# Minibinder mutations at the Tctex-type 1 interface

The target is dynein light chain Tctex-type 1.

Target sequence: MEDFQASEETAFVVDEVSSIVKEAIESAIGGNAYQHSKVNQWTTNVLEQTLSQLTKLGRPFKYIVTCVIMQKNGAGLHSASSCFWDSSTDGSCTVRWENKTMYCIVSTFGLSI

Starting binder sequence: RSIVRFSRPLTVYDDDDDGGGVTAYITVVAVADADDEDDERELRRIAQRTFRATVREVRRWMSQ

Structure prediction before any mutation:
Amino acid sequence: MEDFQASEETAFVVDEVSSIVKEAIESAIGGNAYQHSKVNQWTTNVLEQTLSQLTKLGRPFKYIVTCVIMQKNGAGLHSASSCFWDSSTDGSCTVRWENKTMYCIVSTFGLSI
Amino acid sequence: RSIVRFSRPLTVYDDDDDGGGVTAYITVVAVADADDEDDERELRRIAQRTFRATVREVRRWMSQ
């Protein structure tokens, strides 16, 4: 993965992106146990709400959003905090969400292109 | 608005179980307001690269 760097000091604010993503995840899958037949719908709902809200911010970014939903399968040794790179570069935000039956990991990248 | 989407279900089967496994669903979406084919092509390239990197990380996670 190439680094995402803003060509100038940009207004990519991690807290506002994180809040948008957390709400999108809760709206789409909150309160549900993992259901394989629903995963496509859930990822679509998360991504559409996330992108819609990001566009409303009016920031001069193009966005790439990744969404991973992973079923928990007796995986007490796995941790969402250890499953992806922990980049602190400007222009990216990773939200790690989980419940008793699944993980949902959403990364958002803001591109000035 | 242009949207580029890559999606892939990823299933890992246990050696002891023919039908069981850990399942992940990976989606990458890029959204652009660009009307230019060059911008869309660049976004598609970045999204595809991001998708492949994400698949590698998920496979690593599923193997732990």
């Amino acid at each position: 993965m190439e680094d995402f760097q803003a060509s100038e000091e940009t207004a990519f604010v991690v807290d506002e992106v994180s809040s948008i993503v957390k709400e999108a995840i809760e709206s789409a899958i909150g309160g549900n146990a993992y259901q394989h037949s629903k995963v496509n719908q859930w990822t679509t709902n998360v991504l559409e709400q996330t992108l819609s809200q990001l566009t409303k911010l009016g920031r001069p970014f193009k966005y790439i959003v990744t969404c991973v939903i992973m079923q928990k399968n007796g995986a007490g040794l796995h941790s969402a905090s250890s499953c992806f790179w922990d980049s602190s570069t400007d222009g990216s935000c990773t939200v790690r969400w989980e419940n008793k039956t699944m993980y949902c990991i959403v990364s958002t990248f803001g591109l000035s292109i | 608005r242009s949207i580029v989407r890559f999606s892939r279900p990823l299933t890992v089967y246990d050696d002891d179980d023919d039908g069981g496994g850990v399942t992940a669903y990976i989606t990458v979406v890029a959204v652009a307001d660009a009307d230019d084919e060059d911008d869309e092509r660049e976004l598609r390239r970045i999204a595809q690269r991001t998708f492949r990197a994400t698949v590698r990380e998920v496979r690593r996670w599923m193997s732990q």

Every structure and every effect on binding described here is a computational prediction, not a measurement.

## The binder's second strand and helix

The first design makes A24K, T27L and A30K in the binder's second strand. A24 rests against target M70, T27 touches target L47 and forms a backbone hydrogen bond with C67, and A30 only grazes target Y63 and I64. The combination is predicted to be severely damaging. No reliable complex emerges, so the starting binder remains the template. The larger side chains may crowd the paired strands, but their effects cannot be separated.

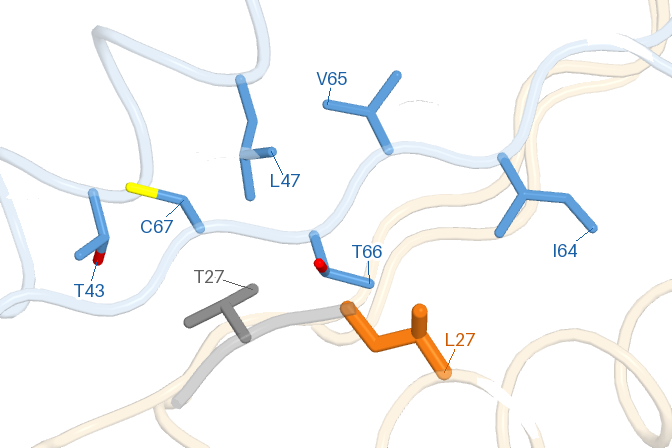
Binder mutation T27L beside target T43, L47, I64, V65, T66 and C67, with the old side chain gray, the new one orange and target residues blue. Only one of the repeated predictions is pictured each time, with dashes for its possible hydrogen bonds; a bond that most other predictions lack is treated as absent in the text.

E57Q removes the charge from a binder helix residue that lies against target F84. The change is predicted to be tolerated, with no clear gain, and is not kept. Q57 touches target C83 instead, and the charge here seems to matter little.

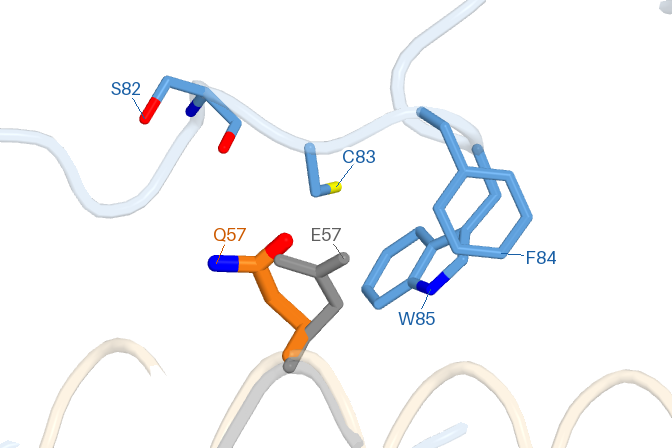
Binder mutation E57Q with target S82, C83, F84 and W85.

Next, T23F in the strand accompanies A47K and E57V in the helix. Binder T23 pairs its backbone with target Q71, A47 sits at the fringe of target I64, and E57 contacts target F84. This design is far less likely to bind, by the model, and is dropped. Its placement on the target is too uncertain to reveal which mutation is responsible.

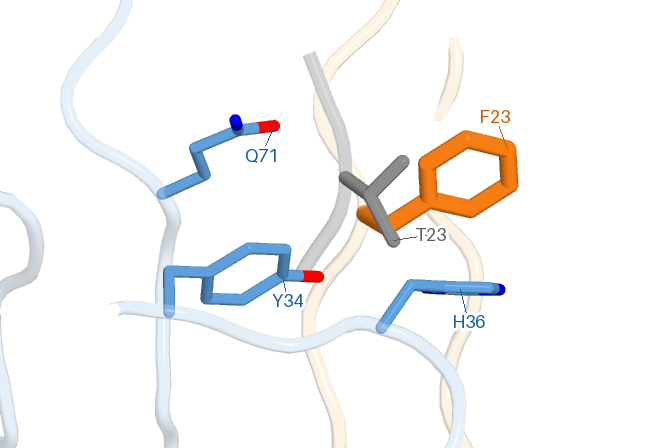
Binder mutation T23F with target Y34, H36 and Q71.

## The strand beside target N40

Y25R replaces a binder tyrosine that covers V39, N40 and T43 on a target helix, hydrogen bonds to N40 and pairs its backbone with I69. The design scores above the template and takes its place. R25 retains the V39 contact and the hydrogen bonds. Farther along the strand, binder A30 settles against target I64, while V31 loses its backbone bond to target Y63. A flexible, polar side chain may suit the surface around N40, although the contacts do not show why it is favored.

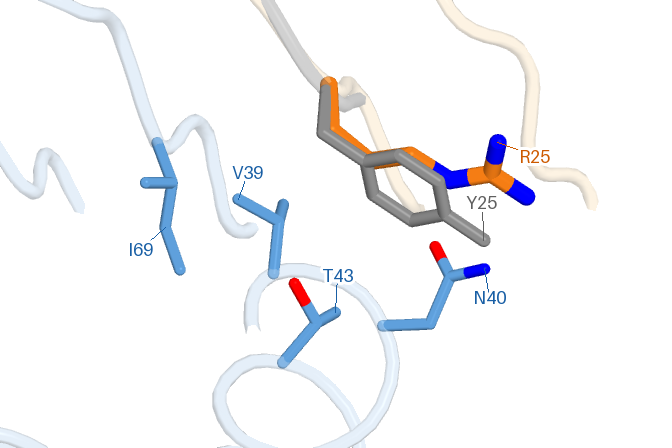
Binder mutation Y25R with target V39, N40, T43 and I69.

The reversal R25Y is then combined with I46R and R59A in the helix. Binder R25 meets target V39 and N40, I46 lies on target I64 and L111, and R59 has no lasting contact. Together these mutations are expected to hurt, and the template stands. Y25 keeps the hydrogen bond to N40, but R46 reaches only L111. Either the loss of arginine at 25 or a charge on this hydrophobic patch could contribute.

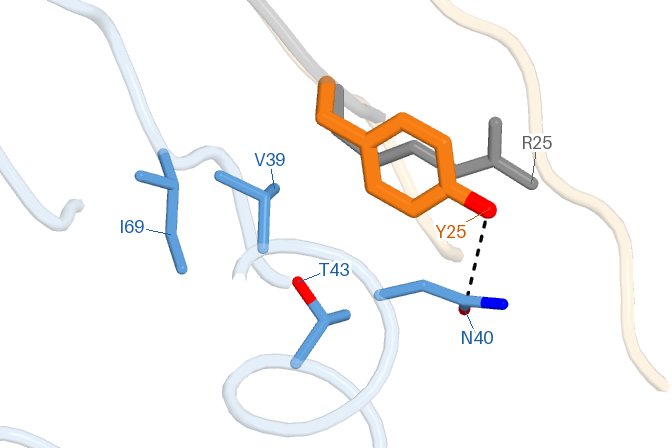
Binder mutation R25Y with target V39, N40, T43 and I69.

## The helix and the middle of the strand

T54E lengthens and charges a binder helix residue that just brushes target T66 and V68. It is predicted to be damaging and is not adopted. E54 contacts T66 and gains a hydrogen bond to target W85, but binder A30 leaves target I64 and the salt bridge from binder D39 to target K62 disappears. The new bond may not repay the cost of confining a carboxylate against the target's sheet.

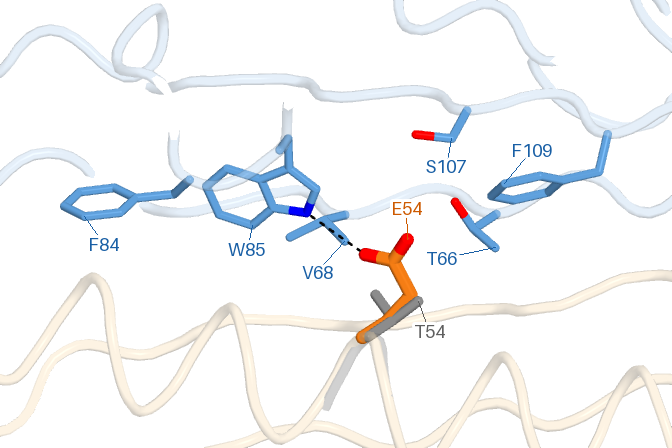
Binder mutation T54E with target T66, V68, F84, W85, S107 and F109.

Another design combines V29Y, A47L and W61H. Binder V29 touches target L47 and pairs with V65, A47 scarcely reaches target I64, and W61 spreads over target M70, A80, Y103 and I105. The result scores far below the template. The binder shifts, and although Y29 contacts target L47, E48 and L51 and binder L47 reaches I64, H61 only skims target H78 and S79. Losing the broad tryptophan surface is a plausible cause, though either enlarged side chain could also displace the binder.

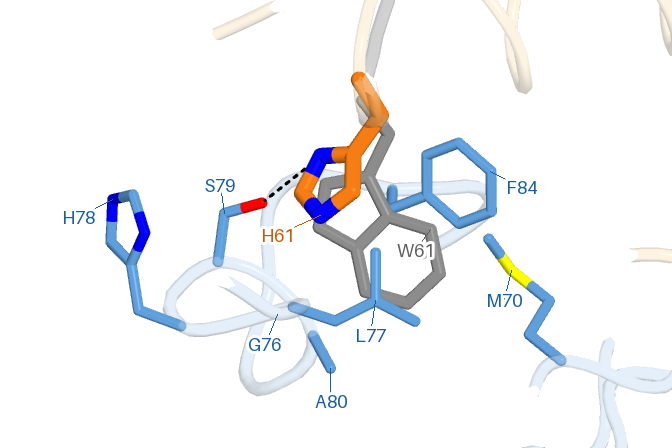
Binder mutation W61H with target M70, G76, L77, H78, S79, A80 and F84.

T27F puts an aromatic ring where the binder's threonine fits against target T43 and L47 and pairs with C67. By the model, this design is less likely to bind, so T27 stays. F27 keeps those contacts and adds target N40, but the A30 contact with target I64, the W61 contact with target Y103 and the D39 salt bridge are lost. The ring may be too bulky to let the rest of the binder seat properly.

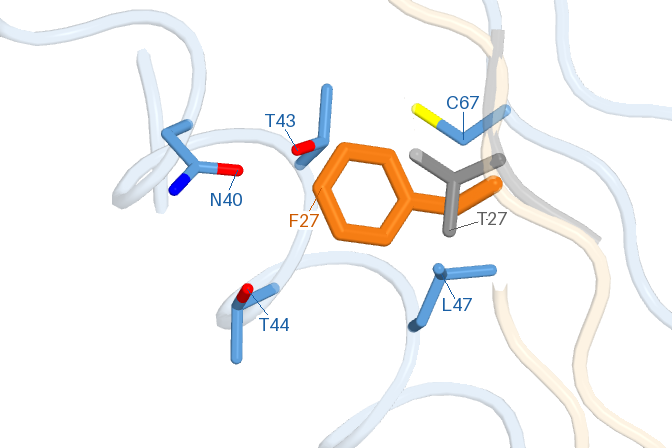
Binder mutation T27F with target N40, T43, T44, L47 and C67.

## The C-terminus and the start of the strand

Q64A shortens the binder's C-terminal residue, which has no persistent contact with the target. The design scores below the template and is set aside. A64 makes no lasting contact either, so the interface offers no explanation.

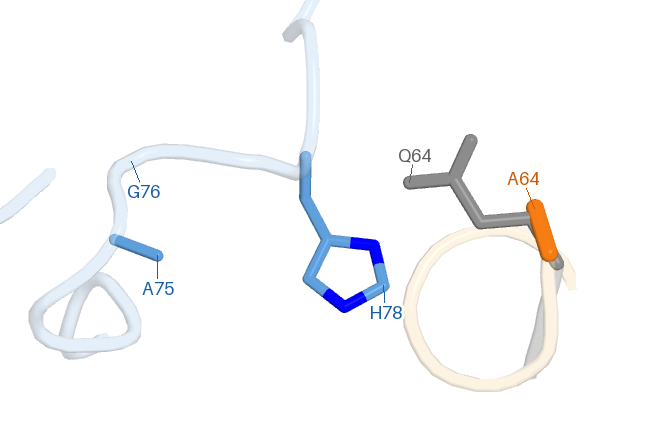
Binder mutation Q64A with target A75, G76 and H78.

At the start of the binder's second strand, V22F enlarges a valine that lightly touches target Q71. This mutation is expected to hurt and is not retained. F22 lies against target N73, and binder V31 regains its backbone bond to target Y63, but the D39 salt bridge is lost. A large nonpolar ring may be a poor partner for the asparagine in this target loop.

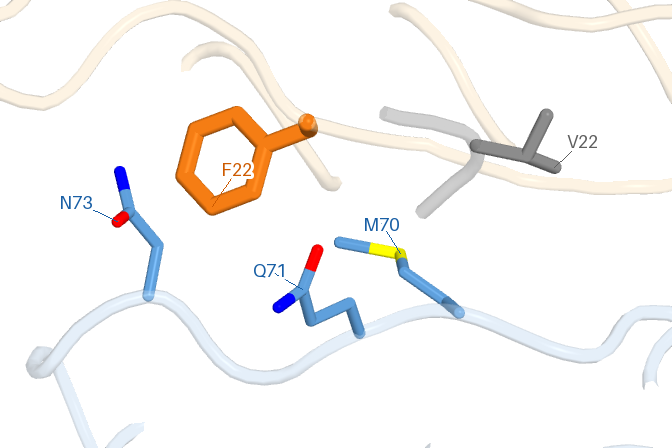
Binder mutation V22F with target M70, Q71 and N73, the old binder overlaid on the new pose.

V22T and T23Y are next introduced with T50I in the helix. Binder V22 grazes target Q71, T23 pairs with that residue's backbone, and T50 touches target F109. The set is predicted to be strongly advantageous and becomes the template, with R25 carried along. T22 hydrogen bonds to target N73, while Y23 keeps the backbone pairing and lays its ring on target H36 and V39. I50 covers target I64, D86 and F109. Binder A47 also gains contact with I64, and R49 forms a salt bridge with D86. Each new side chain appears to suit its surroundings, with a hydroxyl beside an amide and more nonpolar surface against the target's helix and sheet, but none can be credited individually.

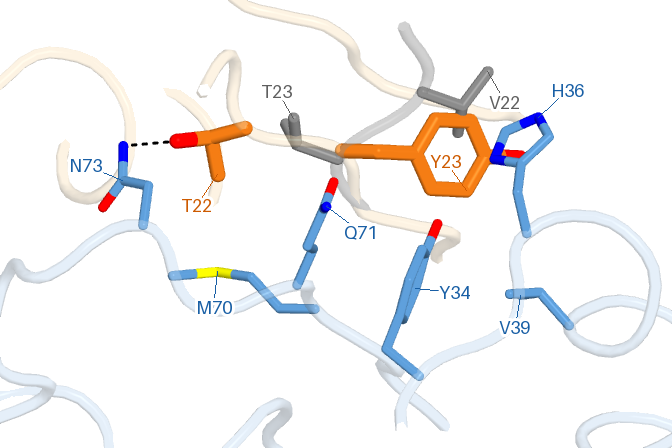
Binder mutations T23Y and V22T with target Y34, H36, V39, M70, Q71 and N73.

## Along the paired strand

V31L extends a binder residue at the far end of the strand, where valine is only loosely near target L51, K62 and Y63. The design scores level with the template, which is kept. L31 now rests on L51 and binder V29 contacts target L47, but extra packing at this edge appears to add little.

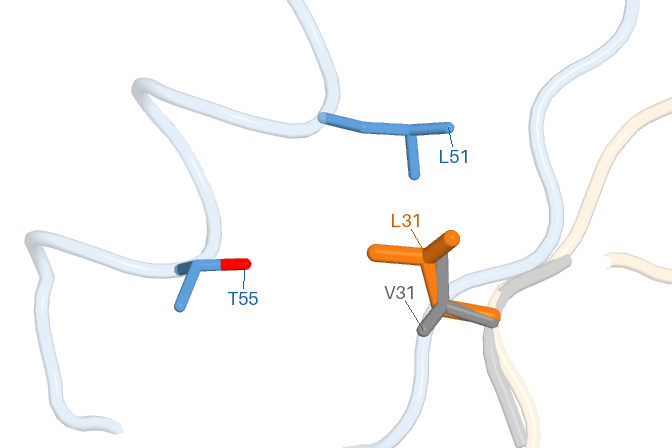
Binder mutation V31L with target L51 and T55.

Y23W, V28Q and A47V alter binder residues that contact target H36 and V39, target T66, and target I64, respectively. The model finds this design much less likely to bind, and it is discarded. The binder moves, leaving W23 with only a glancing contact to target Q71 and no backbone bond. Q28 meets target V68, V47 hardly reaches I64, and binder T22 loses its bond to target N73. The larger side chains may disturb the fit, though no single one is shown to do so.

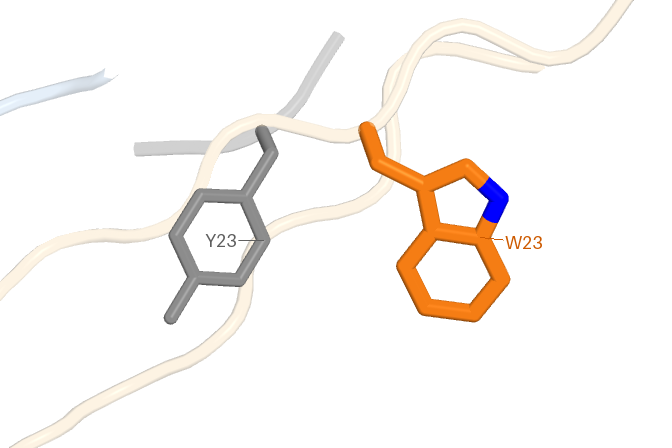
Close-up of binder mutation Y23W, with the old binder overlaid on the new pose and no target residue near enough to draw.

R25Y is now tested alone, replacing the binder arginine that touches target V39 and hydrogen bonds to N40. It scores below the template, so arginine stays. Y25 preserves the hydrogen bonds and adds target T43, but binder Y23 loses contact with V39. The rings may compete for that surface, although this cannot be the whole reason, since arginine is also favored when position 23 is threonine.

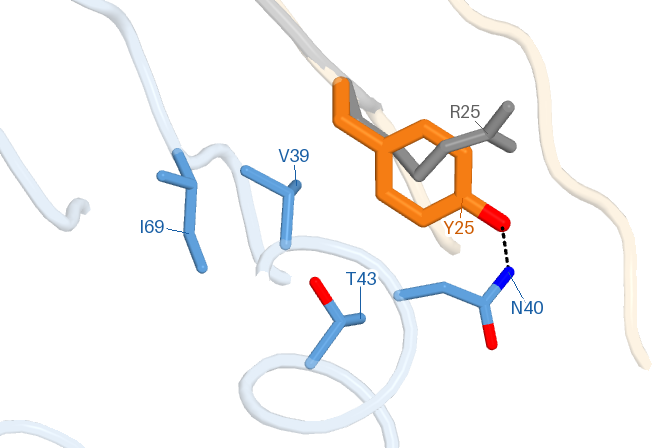
Binder mutation R25Y with target V39, N40, T43 and I69.

G21P, V31L and A32M change the binder at both ends of the strand. G21 skims target Q71, V31 is marginally near target L51, K62 and Y63, and A32 makes no stable contact. The combination is predicted to be tolerated, without benefit, and is not carried forward. P21 and L31 remain peripheral and M32 finds no partner, which probably explains the lack of change. The salt bridges from binder D39 and R49 both disappear at no evident net cost.

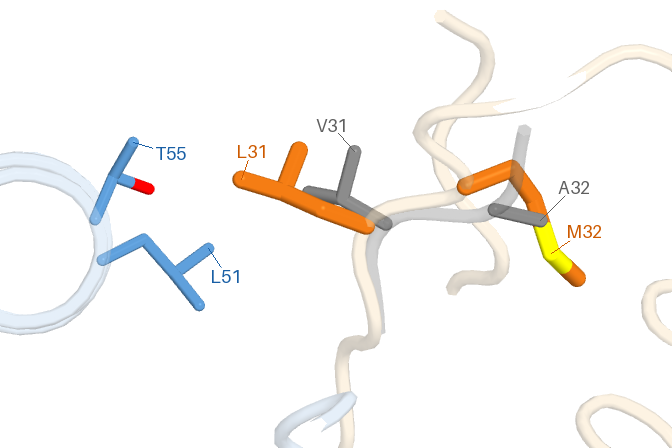
Binder mutations V31L and A32M with target L51 and T55.

## The helix over the target's sheet

D39Y replaces the binder aspartate that forms a salt bridge with target K62. It is expected neither to help nor to hurt, and the template is unchanged. Y39 lies against K62 and target I113. Either this packing offsets the lost ion pair or the pair contributes little.

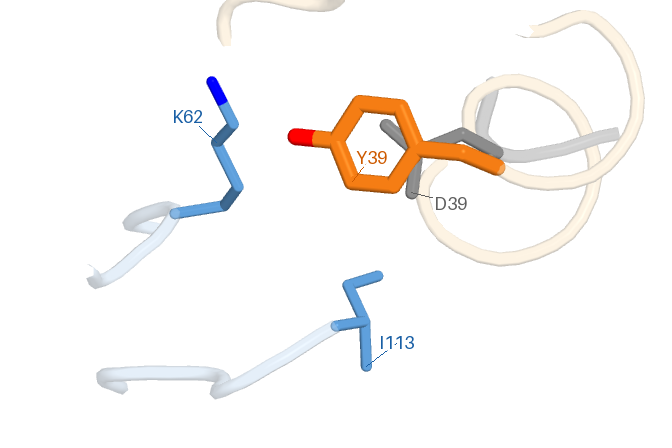
Binder mutation D39Y with target K62 and I113.

V28S, L43I and I50A all change binder residues facing the target's sheet. V28 touches target T66, L43 covers target K62 and I64, and I50 spans target I64, D86 and F109. These mutations are predicted to be highly damaging as a group and are not kept. S28 still touches T66, but I43 retains only K62 and A50 only F109, and the R49 salt bridge is lost. Thinner hydrophobic coverage of target I64 is a likely contributor, though the individual effects are unresolved.

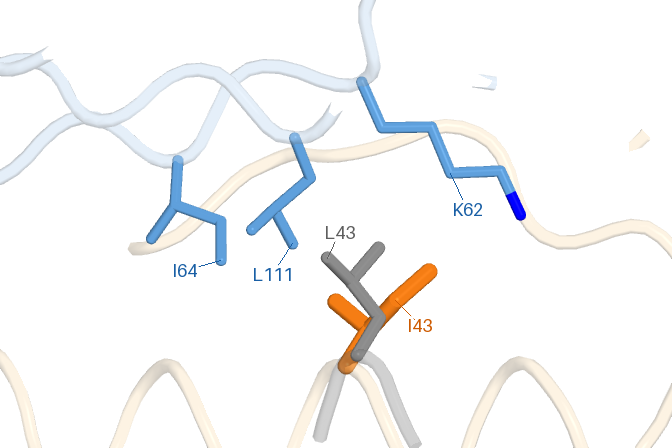
Binder mutation L43I with target K62, I64 and L111.

## The strand against the target's helix

T27V swaps a hydroxyl for a methyl group on the binder residue that contacts target T43 and L47 and pairs with C67. The design is less likely to bind, by the model, and threonine is retained. V27 makes the same contacts, while the T22 bond to target N73 and the R49 salt bridge to target D86 are lost. Because phenylalanine is also disfavored, threonine's polarity may matter as well as its size, though no side-chain hydrogen bond to the target accounts for this.

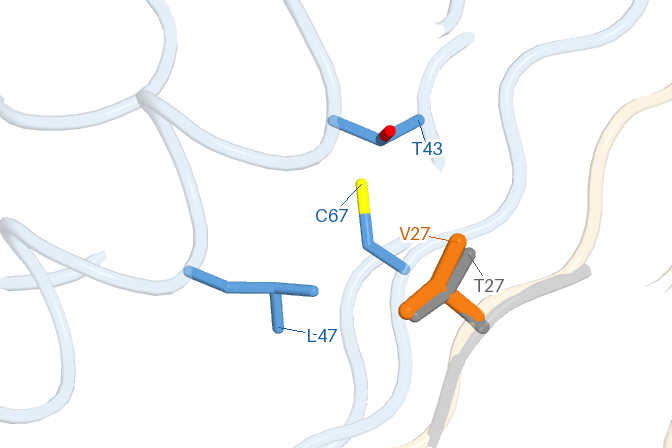
Binder mutation T27V with target T43, L47 and C67.

Y23R replaces the binder ring lying on target H36 and V39 with a flexible, charged chain. It is expected to hurt greatly and is not adopted. R23 keeps H36 and the backbone bond to target Q71 but no longer touches V39. This single mutation suggests that tyrosine's coverage of the helix matters, although the added charge may also be unfavorable.

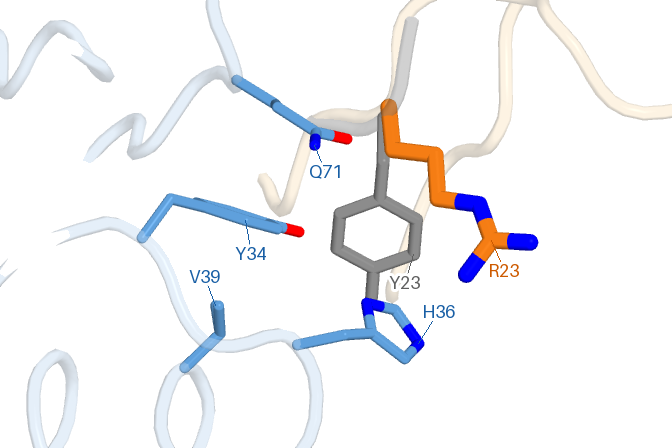
Binder mutation Y23R with target Y34, H36, V39 and Q71.

## The complete interface

The best design carries V22T, T23Y, Y25R and T50I. It scores far above the starting binder, and its interface is predicted with confidence.

Final binder sequence: RSIVRFSRPLTVYDDDDDGGGTYARITVVAVADADDEDDERELRRIAQRIFRATVREVRRWMSQ

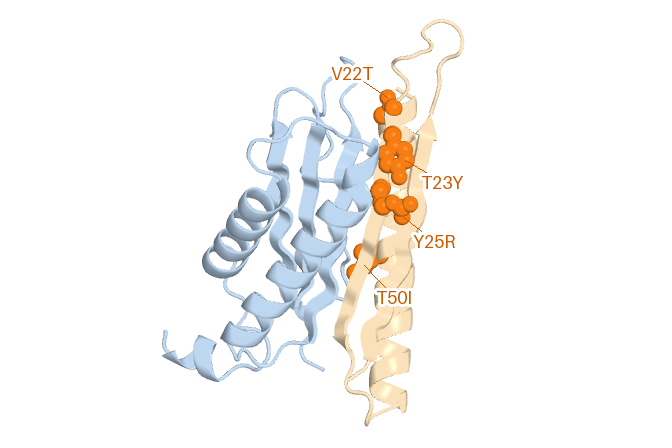
The whole final complex, with the target pale blue, the binder pale orange and side chains that differ from the start shown as orange spheres.

## What the target wants from a binder

The predictions favor a strand whose backbone pairs with target Q71, I69, C67 and V65 through binder positions 23, 25, 27 and 29. Single mutations support tyrosine at 23 against target H36 and V39, arginine at 25 beside target N40, and threonine at 27 against target T43 and L47. At 22, the best design has a small hydroxyl side chain that bonds to target N73.

The binder's helix appears to need hydrophobic side chains at 43, 46 and 50, with a small alanine at 47, covering target I64, F109 and L111. A large aromatic at 61 lies on the target loop around A80. The evidence for these helix positions comes from combined mutations and is less certain. Binder positions 31, 39 and 57 accept the single substitutions tried, and the salt bridges appear dispensable.

The predictions argue against phenylalanine at 22 or 27, valine at 27, arginine at 23, tyrosine at 25, glutamate at 54 and, for unclear reasons, alanine at 64. They also disfavor combinations that crowd the paired strand or thin the packing over target I64. An added local contact is not enough when the fit elsewhere loosens.